An antibody Fv against Burkholderiales adenylate kinase

The starting design was an antibody Fv that sat against the C-terminal portion of an adenylate kinase from Burkholderiales, with both chains touching the target.

The target sequence was: MTLFVSGVHAVGKTFVLGPVCKALRVRHATASQLIKEQRNLANWTVSRQVDDIEENQQALIAAVSRLADAEIPVVLDGHFVLRRGAGVHERIGVDTYVQLKIEGVLLLEAPTATVEERLRQRGDTTWTSSEIEAFSKMEREQAEHVCRQLNLPLVRLCTPTEFEVRDALTKLLRM

The starting Fv was: VH: QVQLVQSGAEVKKPGASVKVSCKAFGYNFTEYALHWVRQAPGQGLEWVGWIRPIDGKTNYAQKFQGRVTMTRDTSISTAYMELSRLRSDDTAVYYCARLANVNYEEAIWGQGTMVTVSS VL: DIQMTQSPSSVSASVGDRVTIACRASESVFDFLNWYQQRPGKAPQLLIYAATNLSSGVPSRFSGSGSGTDFTLTINSLQPEDFATYYCQQHFSNPYTFGGGTKLEIK

Every structure and every effect on binding described here came from computation, not experiment. Binder residues carry H: or L: for the heavy or light chain and are numbered sequentially along each, while target residues have no prefix.

The heavy chain covered the end of a target helix and the following loop. In CDR-H1, H:T30 and H:E31 made backbone hydrogen bonds to Q149, H:E31 and H:Y32 engaged R148, and H:A33 lay against N151. CDR-H2 placed H:W50 on N151, H:R52 on L150 and H:I54 on Q149, and H:N103 of CDR-H3 reached the strand residue L154. Farther along, L:F30 and L:F92 met K171 on another helix.

In round 1, when H:I54->N/L:F92->G was introduced into the parent (the best design so far), predicted binding declined. H:I54 had rested on Q149, and L:F92 in CDR-L3 on K171 and M175, whereas the variant could not be placed reliably. Both substitutions removed hydrophobic surface, but their effects could not be separated.

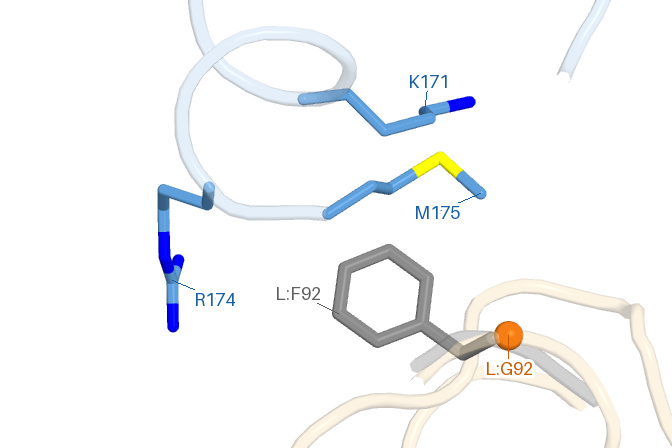
L:F92->G is overlaid on the parent's pose near K171, R174 and M175, with the old side chain gray, the new one orange and target residues blue. Dashes in these pictures mark polar contacts in a single prediction; the discussion ignores those that don't recur across predictions.

In round 2, H:Y32->G was predicted to leave the Fv less able to bind. The tyrosine had lain against R148, and with glycine no dependable pose emerged. An aromatic ring offers arginine a broad face, and glycine probably gave that up while loosening the loop.

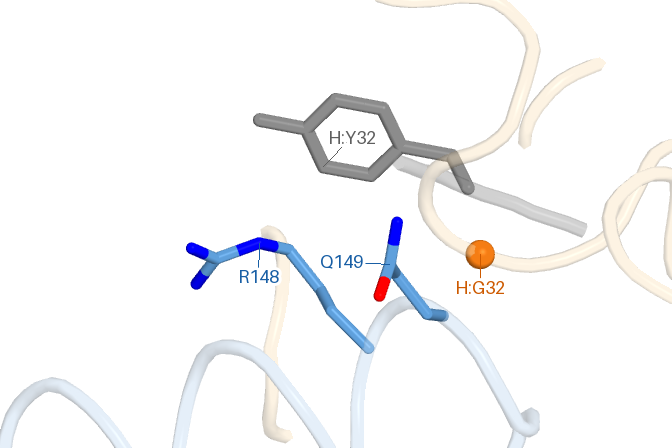
H:Y32->G is overlaid on the parent's pose beside R148 and Q149.

Put simply, H:R52->Y in round 3 made the modelled Fv stick less tightly. The arginine had both leaned on L150 and hydrogen-bonded to its backbone. The variant's placement was uncertain, but a rigid phenol may have been unable to reproduce that pairing.

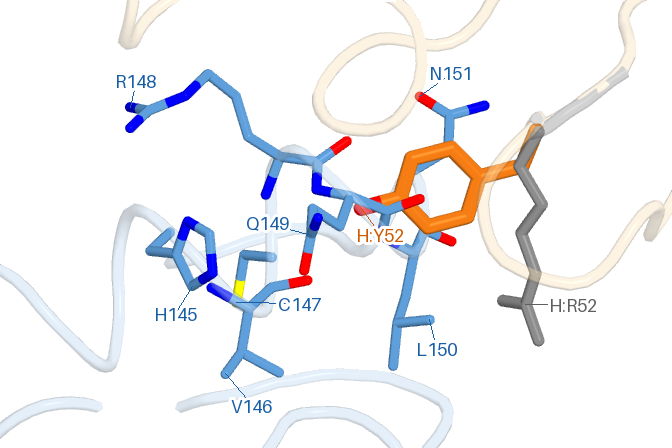
H:R52->Y is laid onto the parent's pose near Q149, L150 and N151.

Swapped into the parent in round 4, H:R52->L impaired predicted binding. No convincing pose was found. Leucine could in principle pack against L150, but its side chain cannot donate a hydrogen bond, suggesting that hydrophobic contact alone was insufficient.

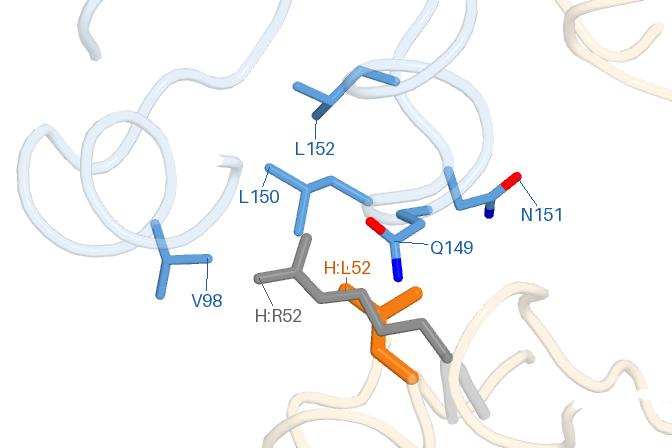
H:R52->L is shown with V98, Q149, L150, N151 and L152.

When H:R52->W was introduced in round 5, computed binding declined, and the pose was again unresolved. Tryptophan has both bulk and a hydrogen-bond donor, so arginine's advantage probably lay in its reach, flexibility or charge. The starting design remained the parent.

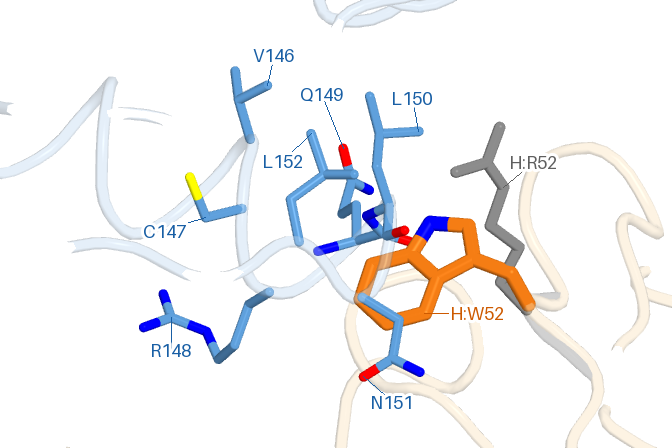
H:R52->W is laid onto the parent's pose around Q149, L150 and N151.

The H:E31->K variant of round 6 was predicted to be better able to bind, and it became the parent. Glutamate had formed a salt bridge with R148 and a backbone-to-backbone hydrogen bond with Q149, while lysine only grazed H145, R148 and Q149. Those local losses did not explain the gain. Elsewhere, however, L:S28 picked up K171 and L:F92 picked up P153, so the Fv may have settled differently once the glutamate was gone.

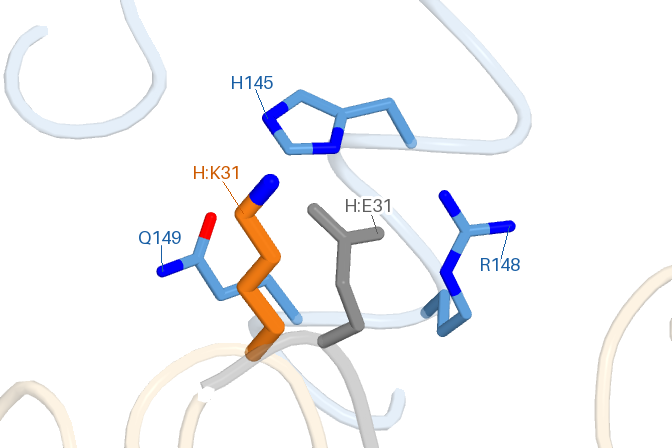
H:E31->K is shown with H145, R148 and Q149.

In round 7, H:I54->S made the modelled Fv stick far less tightly. Isoleucine had packed against Q149 at the helix end, and the serine variant had no trustworthy pose. A small polar side chain presumably could not cover that surface, a reading consistent with the asparagine in round 1.

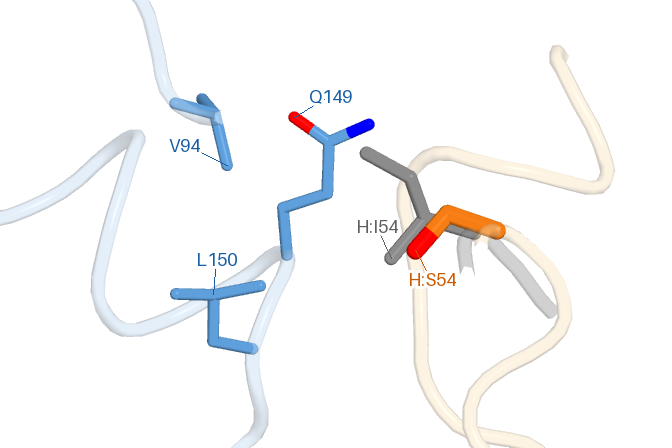
H:I54->S is overlaid on the parent's pose near V94, Q149 and L150.

Swapped into the parent in round 8, L:Y96->T severely impaired predicted binding. This CDR-L3 tyrosine had hydrogen-bonded to N151 in the parent, and the variant could not be positioned with confidence. Threonine kept a hydroxyl but was probably too short to reach, and losing the ring may also have left neighbouring loops less supported.

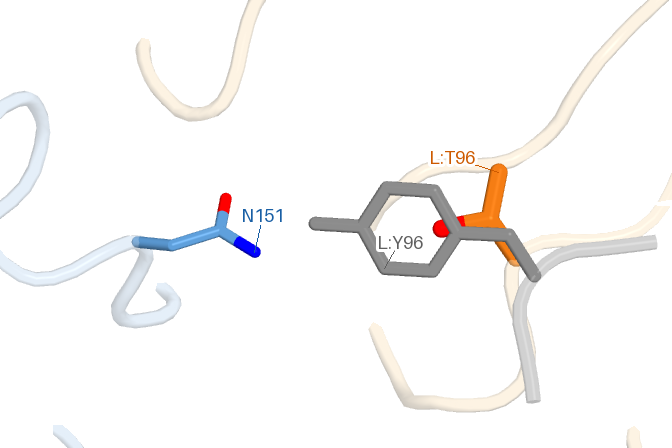
L:Y96->T is shown with N151.

When H:N103->K was introduced in round 9, computed binding fell sharply. In the parent, the asparagine had nestled against E144 and hydrogen-bonded to it. Lysine might seem a natural partner for glutamate, yet no reliable pose resulted, suggesting that a short amide's fit mattered more than opposite charge.

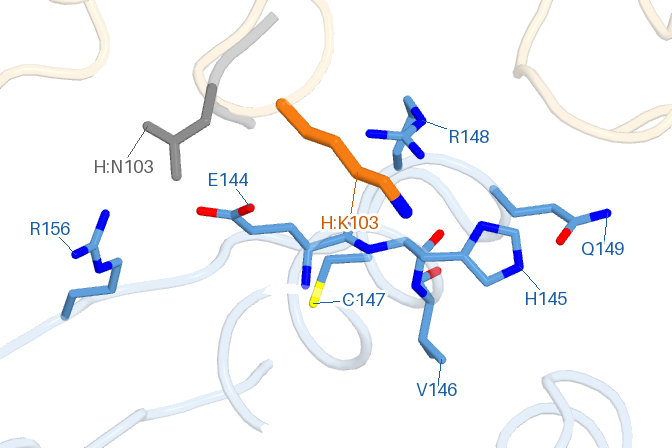
H:N103->K is laid onto the parent's pose near E144, R148 and R156.

In round 10, L:F32->L was predicted to leave the Fv far better able to bind, and it was carried forward. The CDR-L1 phenylalanine had spread across P153, L154 and V155, whereas leucine touched only P153. The hydrogen bond from L:Y96 to N151 also disappeared, so that bond appeared dispensable here. The contacts alone did not account for the gain, though a smaller hydrophobic group may have seated more comfortably beside the strand.

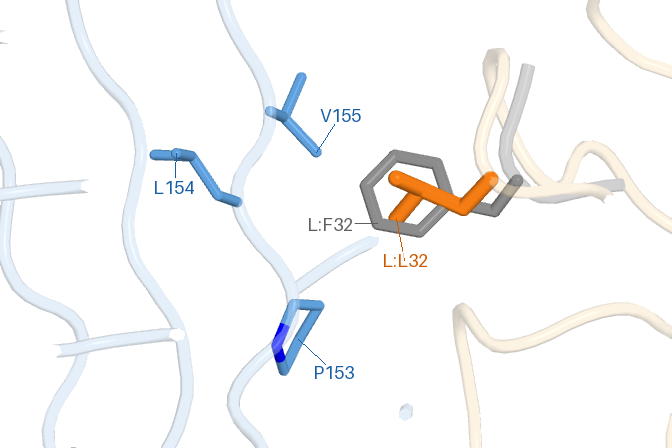
L:F32->L is shown with P153, L154 and V155.

Put simply, L:S55->G in round 11 left the modelled Fv sticking about as before. Neither residue at this CDR-L2 position made lasting contact with the target, and the parent kept its serine.

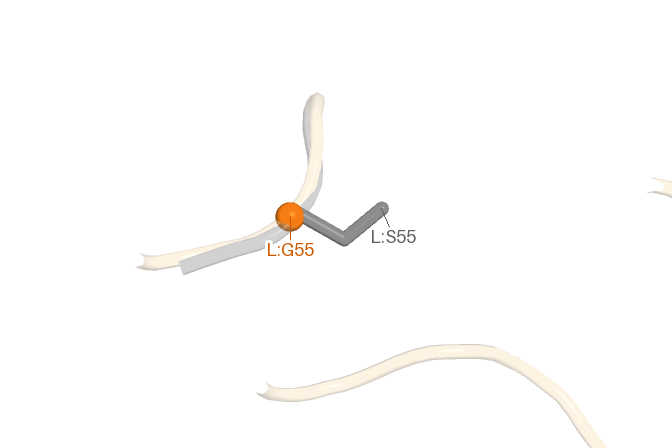
L:S55->G is shown with no target residue close enough to draw.

Swapped into the parent in round 12, H:Y104->Q/L:S55->G boosted predicted binding, and both substitutions were kept. The CDR-H3 tyrosine had made no persistent target contact, but glutamine settled against R148, perhaps because a slimmer, flexible polar chain could lie alongside the arginine. L:G55 stayed clear of the target. Since that substitution had been neutral alone, the glutamine was the likelier source of the gain.

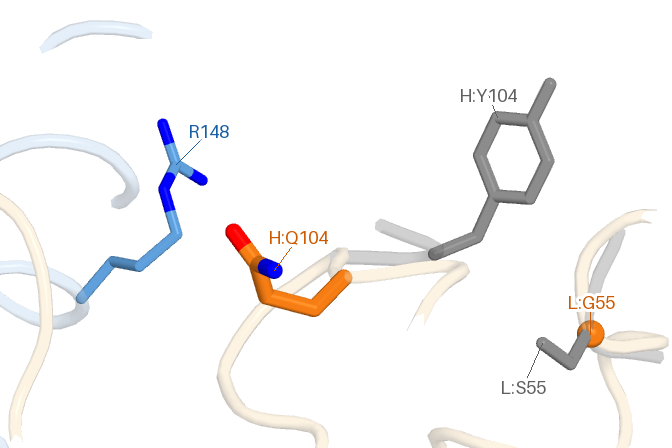
The H:Y104->Q/L:S55->G variant is shown with R148.

When L:L32->I was introduced in round 13, computed binding declined, and leucine stayed. Leucine had rested on P153, while isoleucine merely brushed L154 and V155. L:F92 also exchanged its contact with V155 for one with P153. As the two side chains are isomers, branching nearer the backbone probably disturbed the fit.

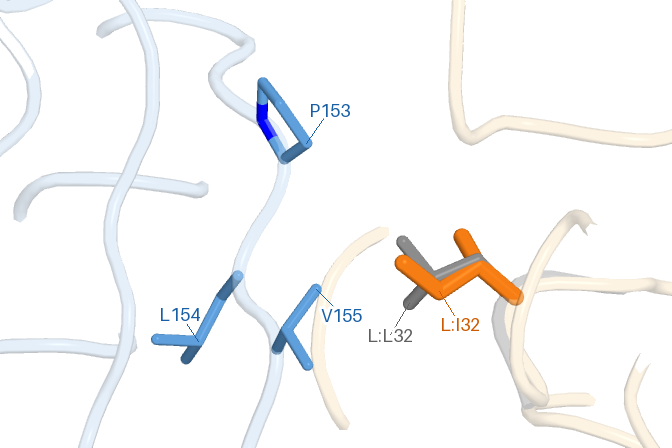
L:L32->I is shown with P153, L154 and V155.

The H:K31->W variant of round 14 was predicted to bind about as well as the parent, which was retained. Lysine had skimmed H145, R148 and Q149, and tryptophan skimmed only the latter two, while L:F92 lost its contact with V155. That such different residues fared alike suggested that round 6 owed more to removing glutamate than to adding positive charge.

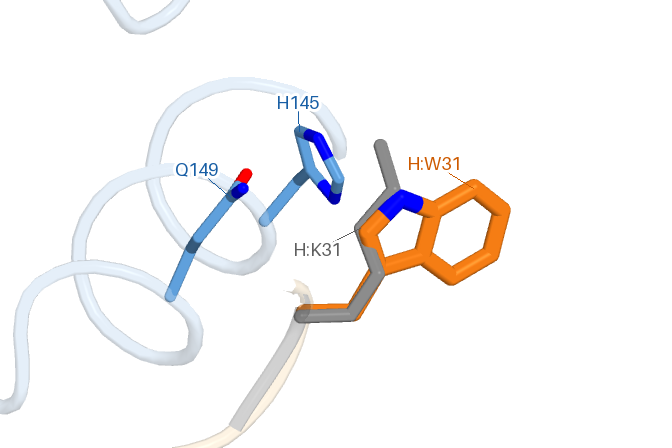
H:K31->W is shown with H145 and Q149.

The best design overall was that of round 12, carrying H:E31->K/H:Y104->Q/L:F32->L/L:S55->G. Its interface was confidently modelled, and its predicted binding was far better than that of the start.

Its sequence was: VH: QVQLVQSGAEVKKPGASVKVSCKAFGYNFTKYALHWVRQAPGQGLEWVGWIRPIDGKTNYAQKFQGRVTMTRDTSISTAYMELSRLRSDDTAVYYCARLANVNQEEAIWGQGTMVTVSS VL: DIQMTQSPSSVSASVGDRVTIACRASESVFDLLNWYQQRPGKAPQLLIYAATNLGSGVPSRFSGSGSGTDFTLTINSLQPEDFATYYCQQHFSNPYTFGGGTKLEIK

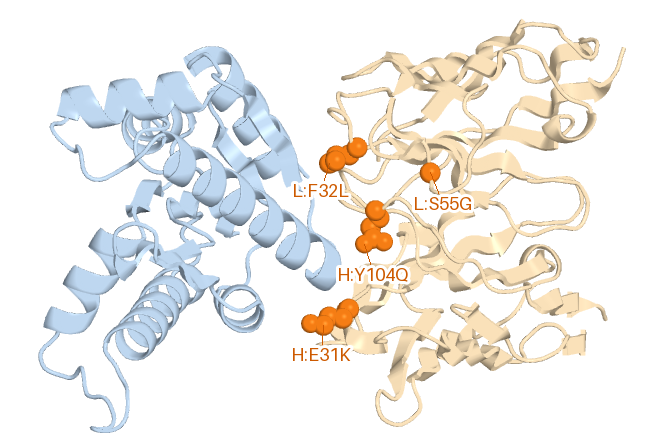
The whole final complex is shown with the target pale blue, the binder pale orange and side chains that differ from the start as orange spheres.

Taken together, the predictions favored a binder that cupped the helix end and loop, with an aromatic ring at H:Y32 against R148, arginine at H:R52 for the L150 backbone, and a hydrophobic side chain at H:I54 against Q149. In CDR-H3 they favored neutral amides, H:N103 at E144 and H:Q104 at R148. H:A33, H:W50 and H:N101 surrounded N151, and H:V102 lay across E144, C147 and L154, although none of these was varied.

On the light chain, they favored leucine at L:L32 against P153 and the retention of L:Y96. The rings of L:F30 and L:F92 covered V155 and the helix around K171, though neither was tested alone. The substitutions to avoid, by these predictions, were those that shrank H:Y32, H:I54 or L:Y96, replaced H:R52 with leucine or an aromatic, put lysine in place of H:N103, or put phenylalanine or isoleucine in place of L:L32. At H:K31, tryptophan served about equally, but glutamate was disfavored despite its salt bridge.